# Side-chain swaps in a minibinder for NAD(P)H-hydrate epimerase

The target is NAD(P)H-hydrate epimerase from *Nitrosopumilus maritimus*.

Target sequence: MEITVDQMYNIENKGHDMGFLKKFMMENAGAAAVKRLVEKLGNVDSKNILIFVGMGNNGGDGLVMARHLAGYNAKVTVMLLGNPENIKTEESNWNWSILEKMPSVKLMTGGTTNFDFKPDVIVDGILGTGISGEIREPYASAINYINQTDCYKFAVDVPSGLDPQTGETANIFTKCDMTVTFHKMKQGIPKRKDLTGELFAEKIGIPPEAEEGIL

Starting binder sequence: RFYYYFLNDEEEKALKYYKDQGDAQGFIQYLLDNDYQDLYDAAAYLYAQFLANGGDPDDPDAFFDYFDYRMR

Here is the predicted structure of the unmutated complex.
Amino acid sequence: MEITVDQMYNIENKGHDMGFLKKFMMENAGAAAVKRLVEKLGNVDSKNILIFVGMGNNGGDGLVMARHLAGYNAKVTVMLLGNPENIKTEESNWNWSILEKMPSVKLMTGGTTNFDFKPDVIVDGILGTGISGEIREPYASAINYINQTDCYKFAVDVPSGLDPQTGETANIFTKCDMTVTFHKMKQGIPKRKDLTGELFAEKIGIPPEAEEGIL
Amino acid sequence: RFYYYFLNDEEEKALKYYKDQGDAQGFIQYLLDNDYQDLYDAAAYLYAQFLANGGDPDDPDAFFDYFDYRMR
């Protein structure tokens, strides 16, 4: 069944309040995303994987992906689109702090798109919000770079700029080859398979009791 | 009329300040008073949605959590 953005928000909070913390949901989300990506590509050993991450939990899921992909011996670069002091949530900050201890992952911040390698894969972990409107810098430049680069494109939860509630797009948006959304499909996402590419909804361990009174 | 965007340094400082104060309405008013119109429009919309979704107006931490979620 397809759900709304507000239903997903309420389900996440209820699961968290039951003791299945959002950091555990984020770990499962990133793990499920990596599993789908590696299954598709077959082998990511020594592949150049560039992960764009925004300041919210869509970015946080991308940070988990970075740690998992390093475990597959991929050459992982994370571009955090802003100042790390402004990462919005505890669970995203937690995952950023782990990466800071990992020389196996190259960390970049700010939003430059001038890289000294050609990515084999770009992960779009920029935006997953349901608010439509104008996307600003540094997000806009990153989205342009993703679309202009010839490689495999993977969207975390939803392609950035696609409204997961309505299926409408912002002023700029990514076009991806695979999208993994989490827990349940959101109503707007399957309307835009031209943007999502192959589309999966992955369970992330939220107990069904967290849906009671919401769905 | 609503915007996905990266907050600039002044917007981020304001967000942190009003989160620390537990003052959601003060945050929204600050944005209006200082001509952060795009973020104001988003924050005002999200505050209305927060209340419509059963949010407690006396719980500003819950609003800021919802705000951050929707800016995700």

All structures and binding changes described here are computational predictions rather than experimental observations.

## Mutant 1

The starting binder, the first reference, receives lysine in place of Tyr4, arginine in place of Tyr5, leucine in place of Asp68 and lysine in place of Arg72. The first three only graze the target, while Arg72 lies against target Gly56 and Asn57 and hydrogen-bonds to Gly128, backbone to backbone.

Predicted affinity decreases sharply. No reliable binding mode emerges, and no single swap can be blamed.

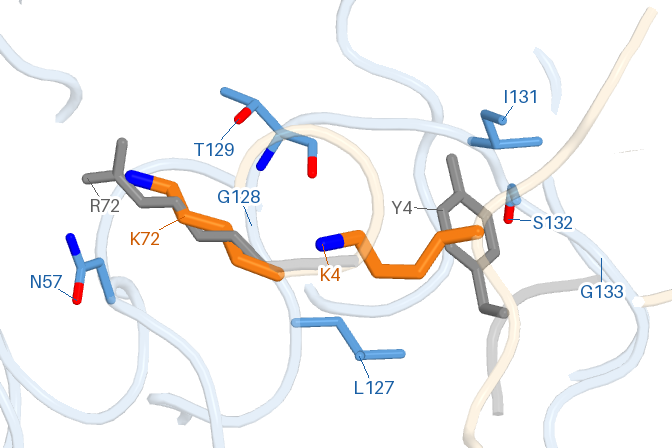
Lysines in place of Tyr4 and Arg72 near target Asn57, Gly128 and Ile131, with old side chains gray, new ones orange and target residues blue. Each close-up shows one of several predicted models, with close polar atoms joined by dashes; some don't hold up in repeat predictions, and the text doesn't count them.

## Mutant 2

The only swap is asparagine in place of Arg72, the binder's last residue, which sits beside target Gly56, Asn57 and Gly128.

The mutant scores far above the reference and replaces it. Asn72 keeps the backbone bond and settles against target Met55 and Gly56. A short, neutral side chain probably fits these loops better than a long cation, especially with target Lys88 nearby.

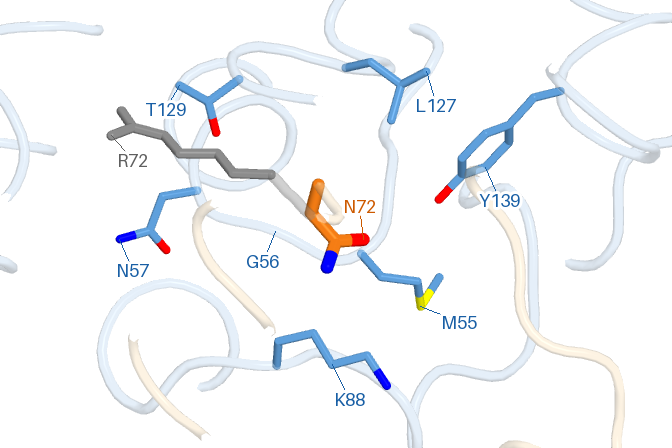
Asparagine in place of Arg72, with target Met55, Gly56 and Lys88.

## Mutant 3

This mutant has asparagine in place of Tyr3, arginine in place of Tyr4, serine in place of Asn53 and glutamine in place of Asn72. On the target, Tyr3 touches Gly133, Tyr4 brushes Glu134 and Arg136, Asn53 contacts Asp6 and Asn10, and Asn72 meets Met55 and Gly56.

It scores far below the reference. New hydrogen bonds form with the target's 128–134 loop, but Ser53 has no lasting contact and Gln72 leaves target Met55. Serine may be too short to reach target Asn10.

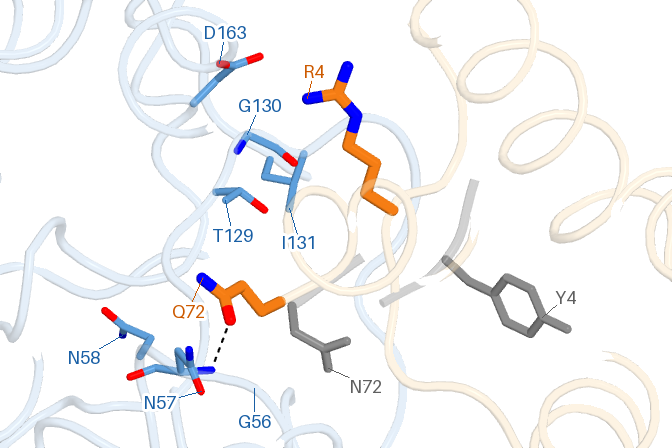
Glutamine in place of Asn72 and arginine in place of Tyr4, with target Asn57, Thr129 and Gly130.

## Mutant 4

The swaps are alanine in place of Asp20, glutamate in place of Asp41, glycine in place of Ala62 and phenylalanine in place of Asp68. The first two lack stable contacts, Ala62 grazes target Tyr9, and Asp68 rests on target Lys88.

Predicted affinity decreases. Phe68 still meets that lysine, but binder Glu11 loses its salt bridge to target Arg136. Poorer charge pairing may contribute.

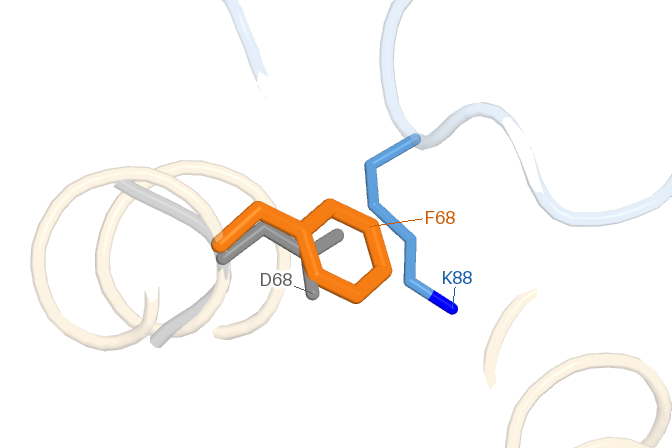
Phenylalanine in place of Asp68, with target Lys88.

## Mutant 5

Alanine goes in place of Asn53, tyrosine in place of Asp68 and arginine in place of Asn72. The old residues' target partners include Asn10, Lys88 and Met55, respectively.

The result scores far below the reference and cannot be placed confidently on the target. Restoring Arg72 undoes a favorable swap, which probably explains part of the loss.

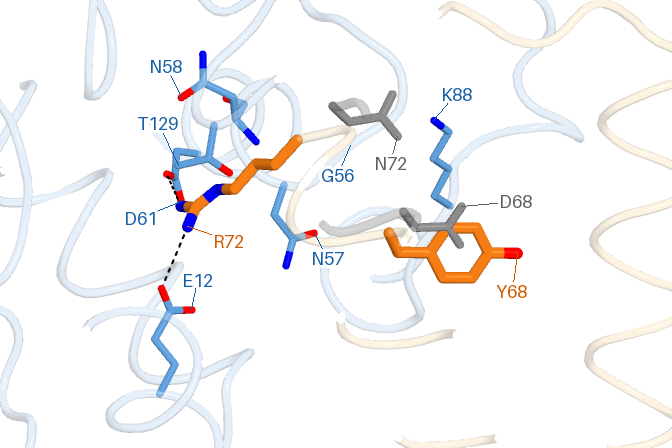
Arginine in place of Asn72 and tyrosine in place of Asp68, with target Gly56, Asn57 and Lys88.

## Mutant 6

The binder takes methionine in place of Arg1, tyrosine in place of Phe2 and proline in place of Phe6. Only Phe6 is well engaged, lying against target Gly82, Glu137, Pro138 and Tyr139.

Predicted affinity increases, and all three swaps enter the reference. Pro6 lies along target residues 136–139, its backbone hydrogen-bonded to Arg136, while binder Tyr5 gains backbone bonds to target Glu134 and Arg136. Proline's ring may hold the segment in a shape suited to pairing, although its effect is not isolated.

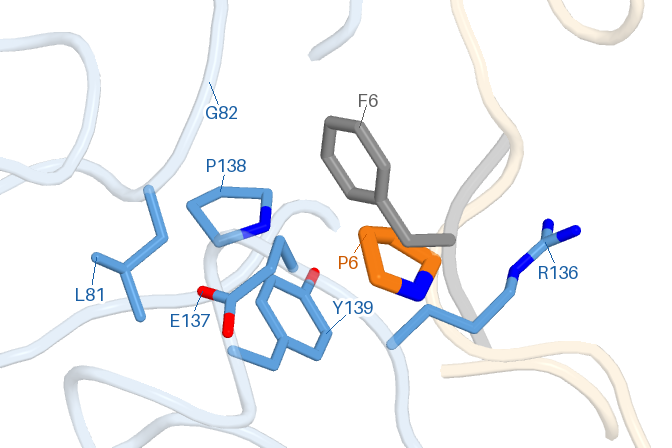
Proline in place of Phe6, with target Arg136, Glu137, Pro138 and Tyr139.

## Mutant 7

Here glutamate stands in place of Lys13, lysine in place of Gly22 and serine in place of Asn72. Only Asn72 has steady partners, target Gly56 and Gly128.

Predicted affinity is essentially unchanged, and the reference stays. Ser72 bonds through its backbone to target Gly128, Thr129 and Gly130, perhaps offsetting the lost packing.

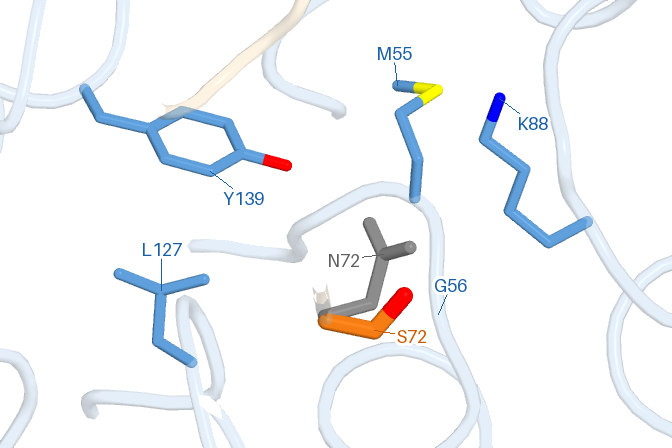
Serine in place of Asn72, with target Met55, Gly56 and Lys88.

## Mutant 8

This mutant carries phenylalanine in place of Pro6, aspartate in place of Leu46 and tyrosine in place of Asp68. Pro6 lines target residues 136–139, Leu46 has no regular partner, and Asp68 touches target Lys88.

Predicted affinity decreases steeply, leaving no dependable pose. Losing proline's rigidity could matter, as could putting a charge at a hydrophobic helix position.

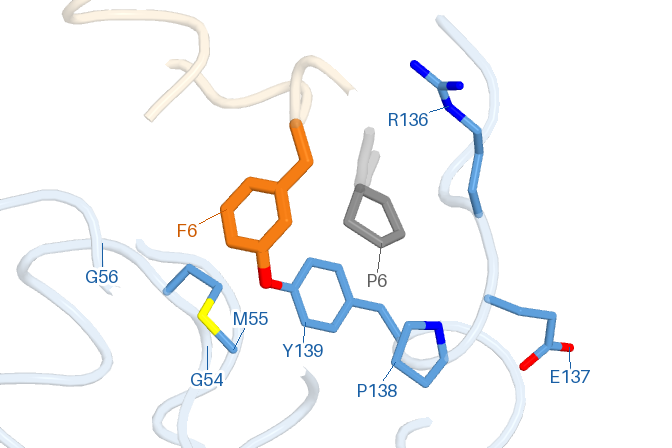
Phenylalanine in place of Pro6, with target Met55, Arg136 and Tyr139.

## Mutant 9

The swaps are serine in place of both Asn8 and Asn72, methionine in place of Gln49 and glycine in place of Ala62. Asn72 contacts target Gly56 and Gly128; the others skim target Arg136, Asp6 and Tyr9, respectively.

The mutant scores below the reference. Ser72 bonds to target Thr129 but misses Gly128. Since serine is tolerated in mutant 7, the cost probably depends on the accompanying swaps.

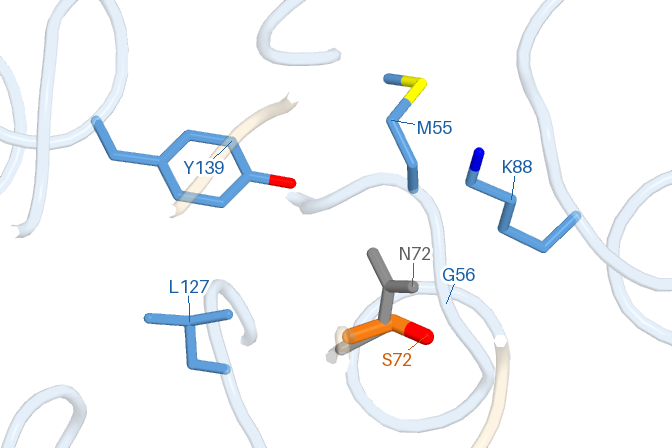
Serine in place of Asn72, with target Gly56, Lys88 and Leu127.

## Mutant 10

Valine goes in place of both Tyr5 and Pro6, and serine in place of binder Glu12. The first two cover target residues between Leu127 and Tyr139, while Glu12 touches target Asn86 and forms a salt bridge with Lys88.

There is a large decrease in predicted affinity. Val5 keeps hydrophobic contacts without the backbone pairing, Val6 covers less surface, and the salt bridge disappears. Weakening two patches together is a plausible cause.

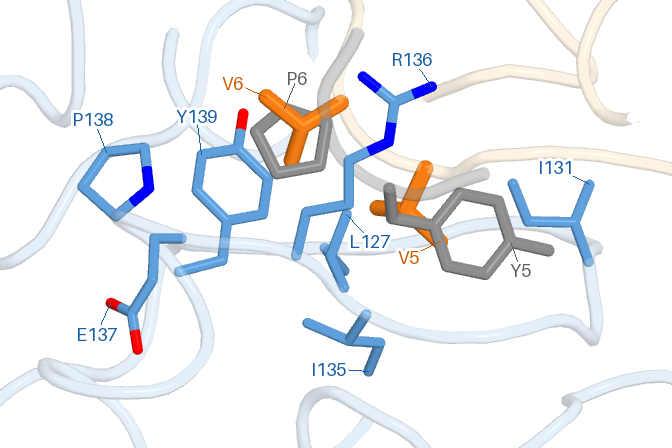
Valines in place of Tyr5 and Pro6, with target Leu127, Ile131, Arg136 and Tyr139.

## Mutant 11

The single swap is isoleucine in place of Tyr5. The tyrosine nestles among target Leu127, Gly130, Ile131 and Ile135 and hydrogen-bonds to the backbones of Ile131, Glu134 and Arg136.

The mutant scores about level with the reference, which is retained. Ile5 touches target Leu127, Ile131 and Tyr139 and preserves the pairing with Glu134 and Arg136. An aromatic ring thus appears dispensable here.

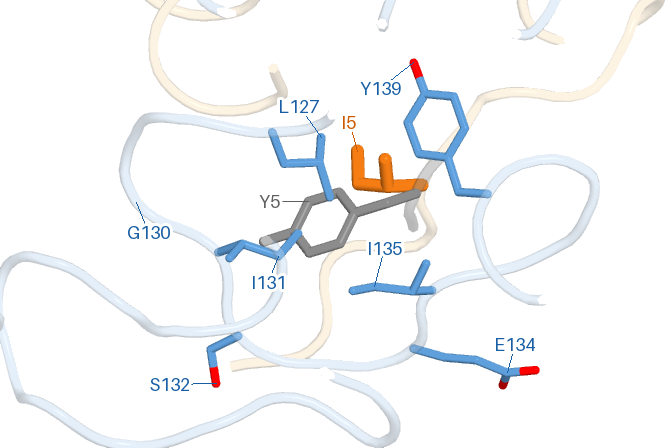
Isoleucine in place of Tyr5, with target Leu127, Ile131 and Tyr139.

## Mutant 12

The binder receives aspartate in place of Tyr4, glutamine in place of both Pro6 and Glu11, and histidine in place of Glu12. Tyr4 grazes target Arg136 and Pro6 rests against it; the glutamates form salt bridges with target Arg136 and Lys88.

It scores far below the reference. Asp4 makes its own bridge to target Arg136, but both original bridges vanish, along with binder Tyr5's backbone pairing. The new ion pair apparently cannot compensate.

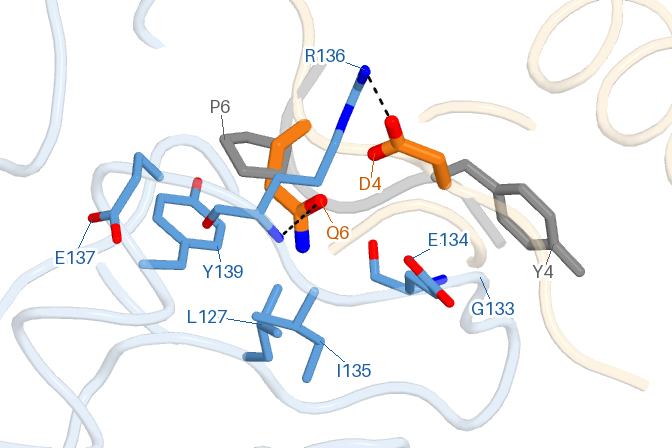
Glutamine in place of Pro6 and aspartate in place of Tyr4, with target Ile135, Arg136 and Tyr139.

## Mutant 13

This mutant combines isoleucine in place of Tyr5, proline in place of Asp20, leucine in place of Tyr36 and glycine in place of Ala62. Tyr5 occupies the patch around target Leu127 and Ile131, Ala62 brushes target Tyr9, and the others lack stable contacts.

Predicted affinity increases, making this the reference. Ile5 sits as in mutant 11. Elsewhere, binder Lys16 and Asp38 gain salt bridges to target Glu85 and Arg136, and binder Lys19 bonds to the backbone of target Lys88. Because isoleucine alone is neutral, the other swaps may help indirectly by repositioning the helices.

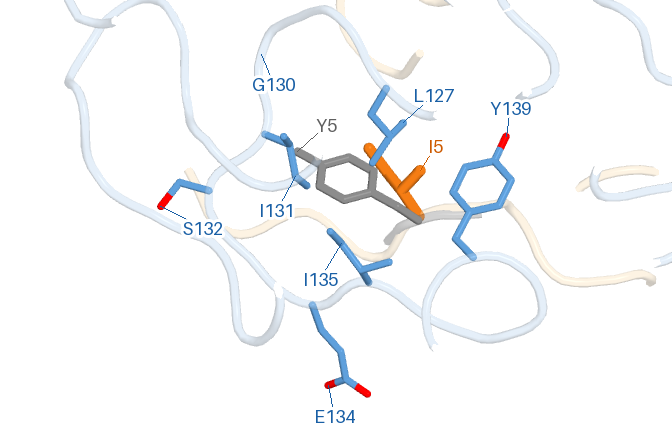
Isoleucine in place of Tyr5, with target Leu127, Ile131, Glu134 and Tyr139.

## Mutant 14

Arginine goes in place of both Tyr2 and Tyr4, serine in place of Tyr3 and tryptophan in place of Leu7. The tyrosines cover target Ile131, Gly133, Glu134 and Arg136, the last of which Leu7 just reaches.

Predicted affinity decreases greatly. Arg4 forms a salt bridge with target Glu134, but Arg2 disengages, Ser3 keeps only a backbone bond, and binder Ile5 leaves target Leu127 and Ile131. The tyrosines may help seat the whole segment.

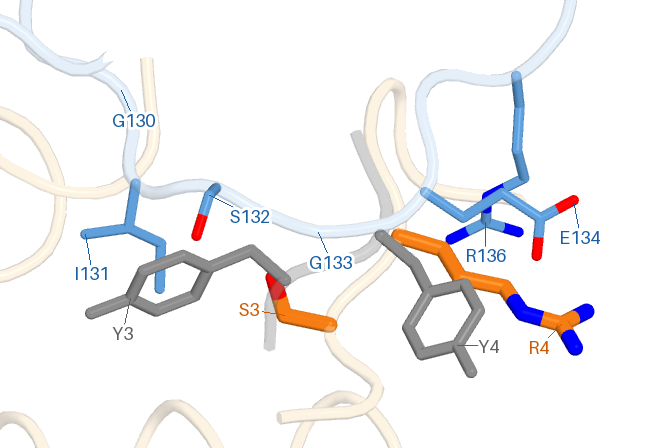
Serine in place of Tyr3 and arginine in place of Tyr4, with target Ile131, Glu134 and Arg136.

## Mutant 15

The swaps are tyrosine in place of Ile5, phenylalanine in place of Pro6, leucine in place of Lys16 and aspartate in place of Tyr66. Ile5 and Pro6 hold the loop around target Arg136, Lys16 bonds to target Glu85 and Asn86, and Tyr66 engages target Asp6 and Tyr9.

The mutant scores far below the reference, with no convincing docked arrangement. Leucine cannot make lysine's polar bonds, and Asp66 may repel target Asp6.

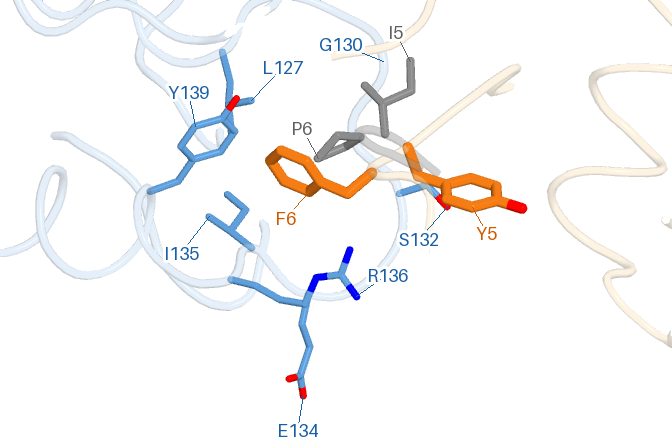
Phenylalanine in place of Pro6 and tyrosine in place of Ile5, with target Leu127, Arg136 and Tyr139 and the old binder overlaid on the new pose.

## Mutant 16

Tyrosine stands in place of Ile5, serine in place of both Asn8 and Asn72, and glutamate in place of Asp41. Ile5 touches target Leu127, Ile131 and Tyr139, Asn72 meets target Gly56, Lys88 and Gly128, and the others make little or no contact.

Predicted affinity decreases sharply. Tyr5 and Ser72 both add hydrogen bonds, although Ser72 misses target Lys88 and binder Tyr2 leaves target Gly133 and Glu134. Both new residues are tolerated earlier, and the contacts do not readily explain so large a loss.

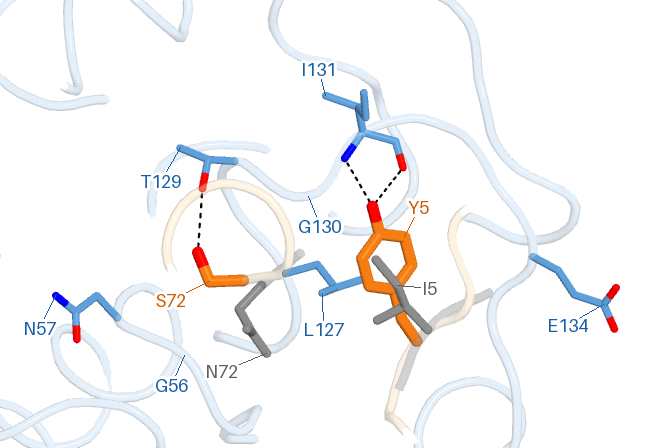
Tyrosine in place of Ile5 and serine in place of Asn72, with target Gly56, Leu127, Thr129 and Ile131.

## What the target wants from a binder

Mutant 13 is the best design, with predicted affinity far above the start and a confidently modelled interface. It carries forward Met1, Tyr2, Ile5, Pro6, Pro20, Leu36, Gly62 and Asn72.

Final binder sequence: MYYYIPLNDEEEKALKYYKPQGDAQGFIQYLLDNDLQDLYDAAAYLYAQFLANGGDPDDPDGFFDYFDYRMN

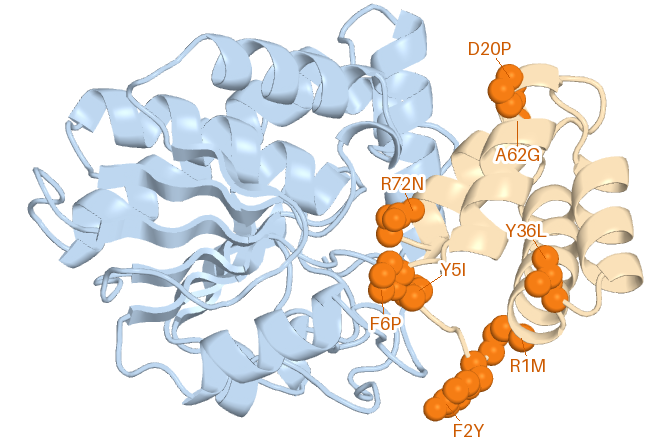
The final complex, with the target pale blue, the binder pale orange and side chains that differ from the start as orange spheres.

The predictions favor an N-terminal segment that pairs with the backbone of target Ser132, Glu134 and Arg136. Its best version has tyrosines at binder positions 2–4, a large hydrophobic residue at 5 against target Leu127 and Ile131, and proline at 6. At position 72 they favor a small, neutral, polar residue; asparagine over arginine is the only gain traced to a single swap.

Around these anchors, the favored design matches charges: binder Glu11 and Asp38 with target Arg136, binder Glu12 and Asp68 with target Lys88, and binder Lys16 with target Glu85. Binder Asn53, Tyr66, Tyr69 and Arg70 supply polar and aromatic contacts to the target helix bearing Asp6 and Tyr9.

The predictions argue against long side chains at 72 and, on the weaker evidence of combined swaps, against replacing Pro6, removing the N-terminal tyrosines or giving up these charged and polar partners. Extra hydrogen bonds alone do not ensure higher predicted affinity.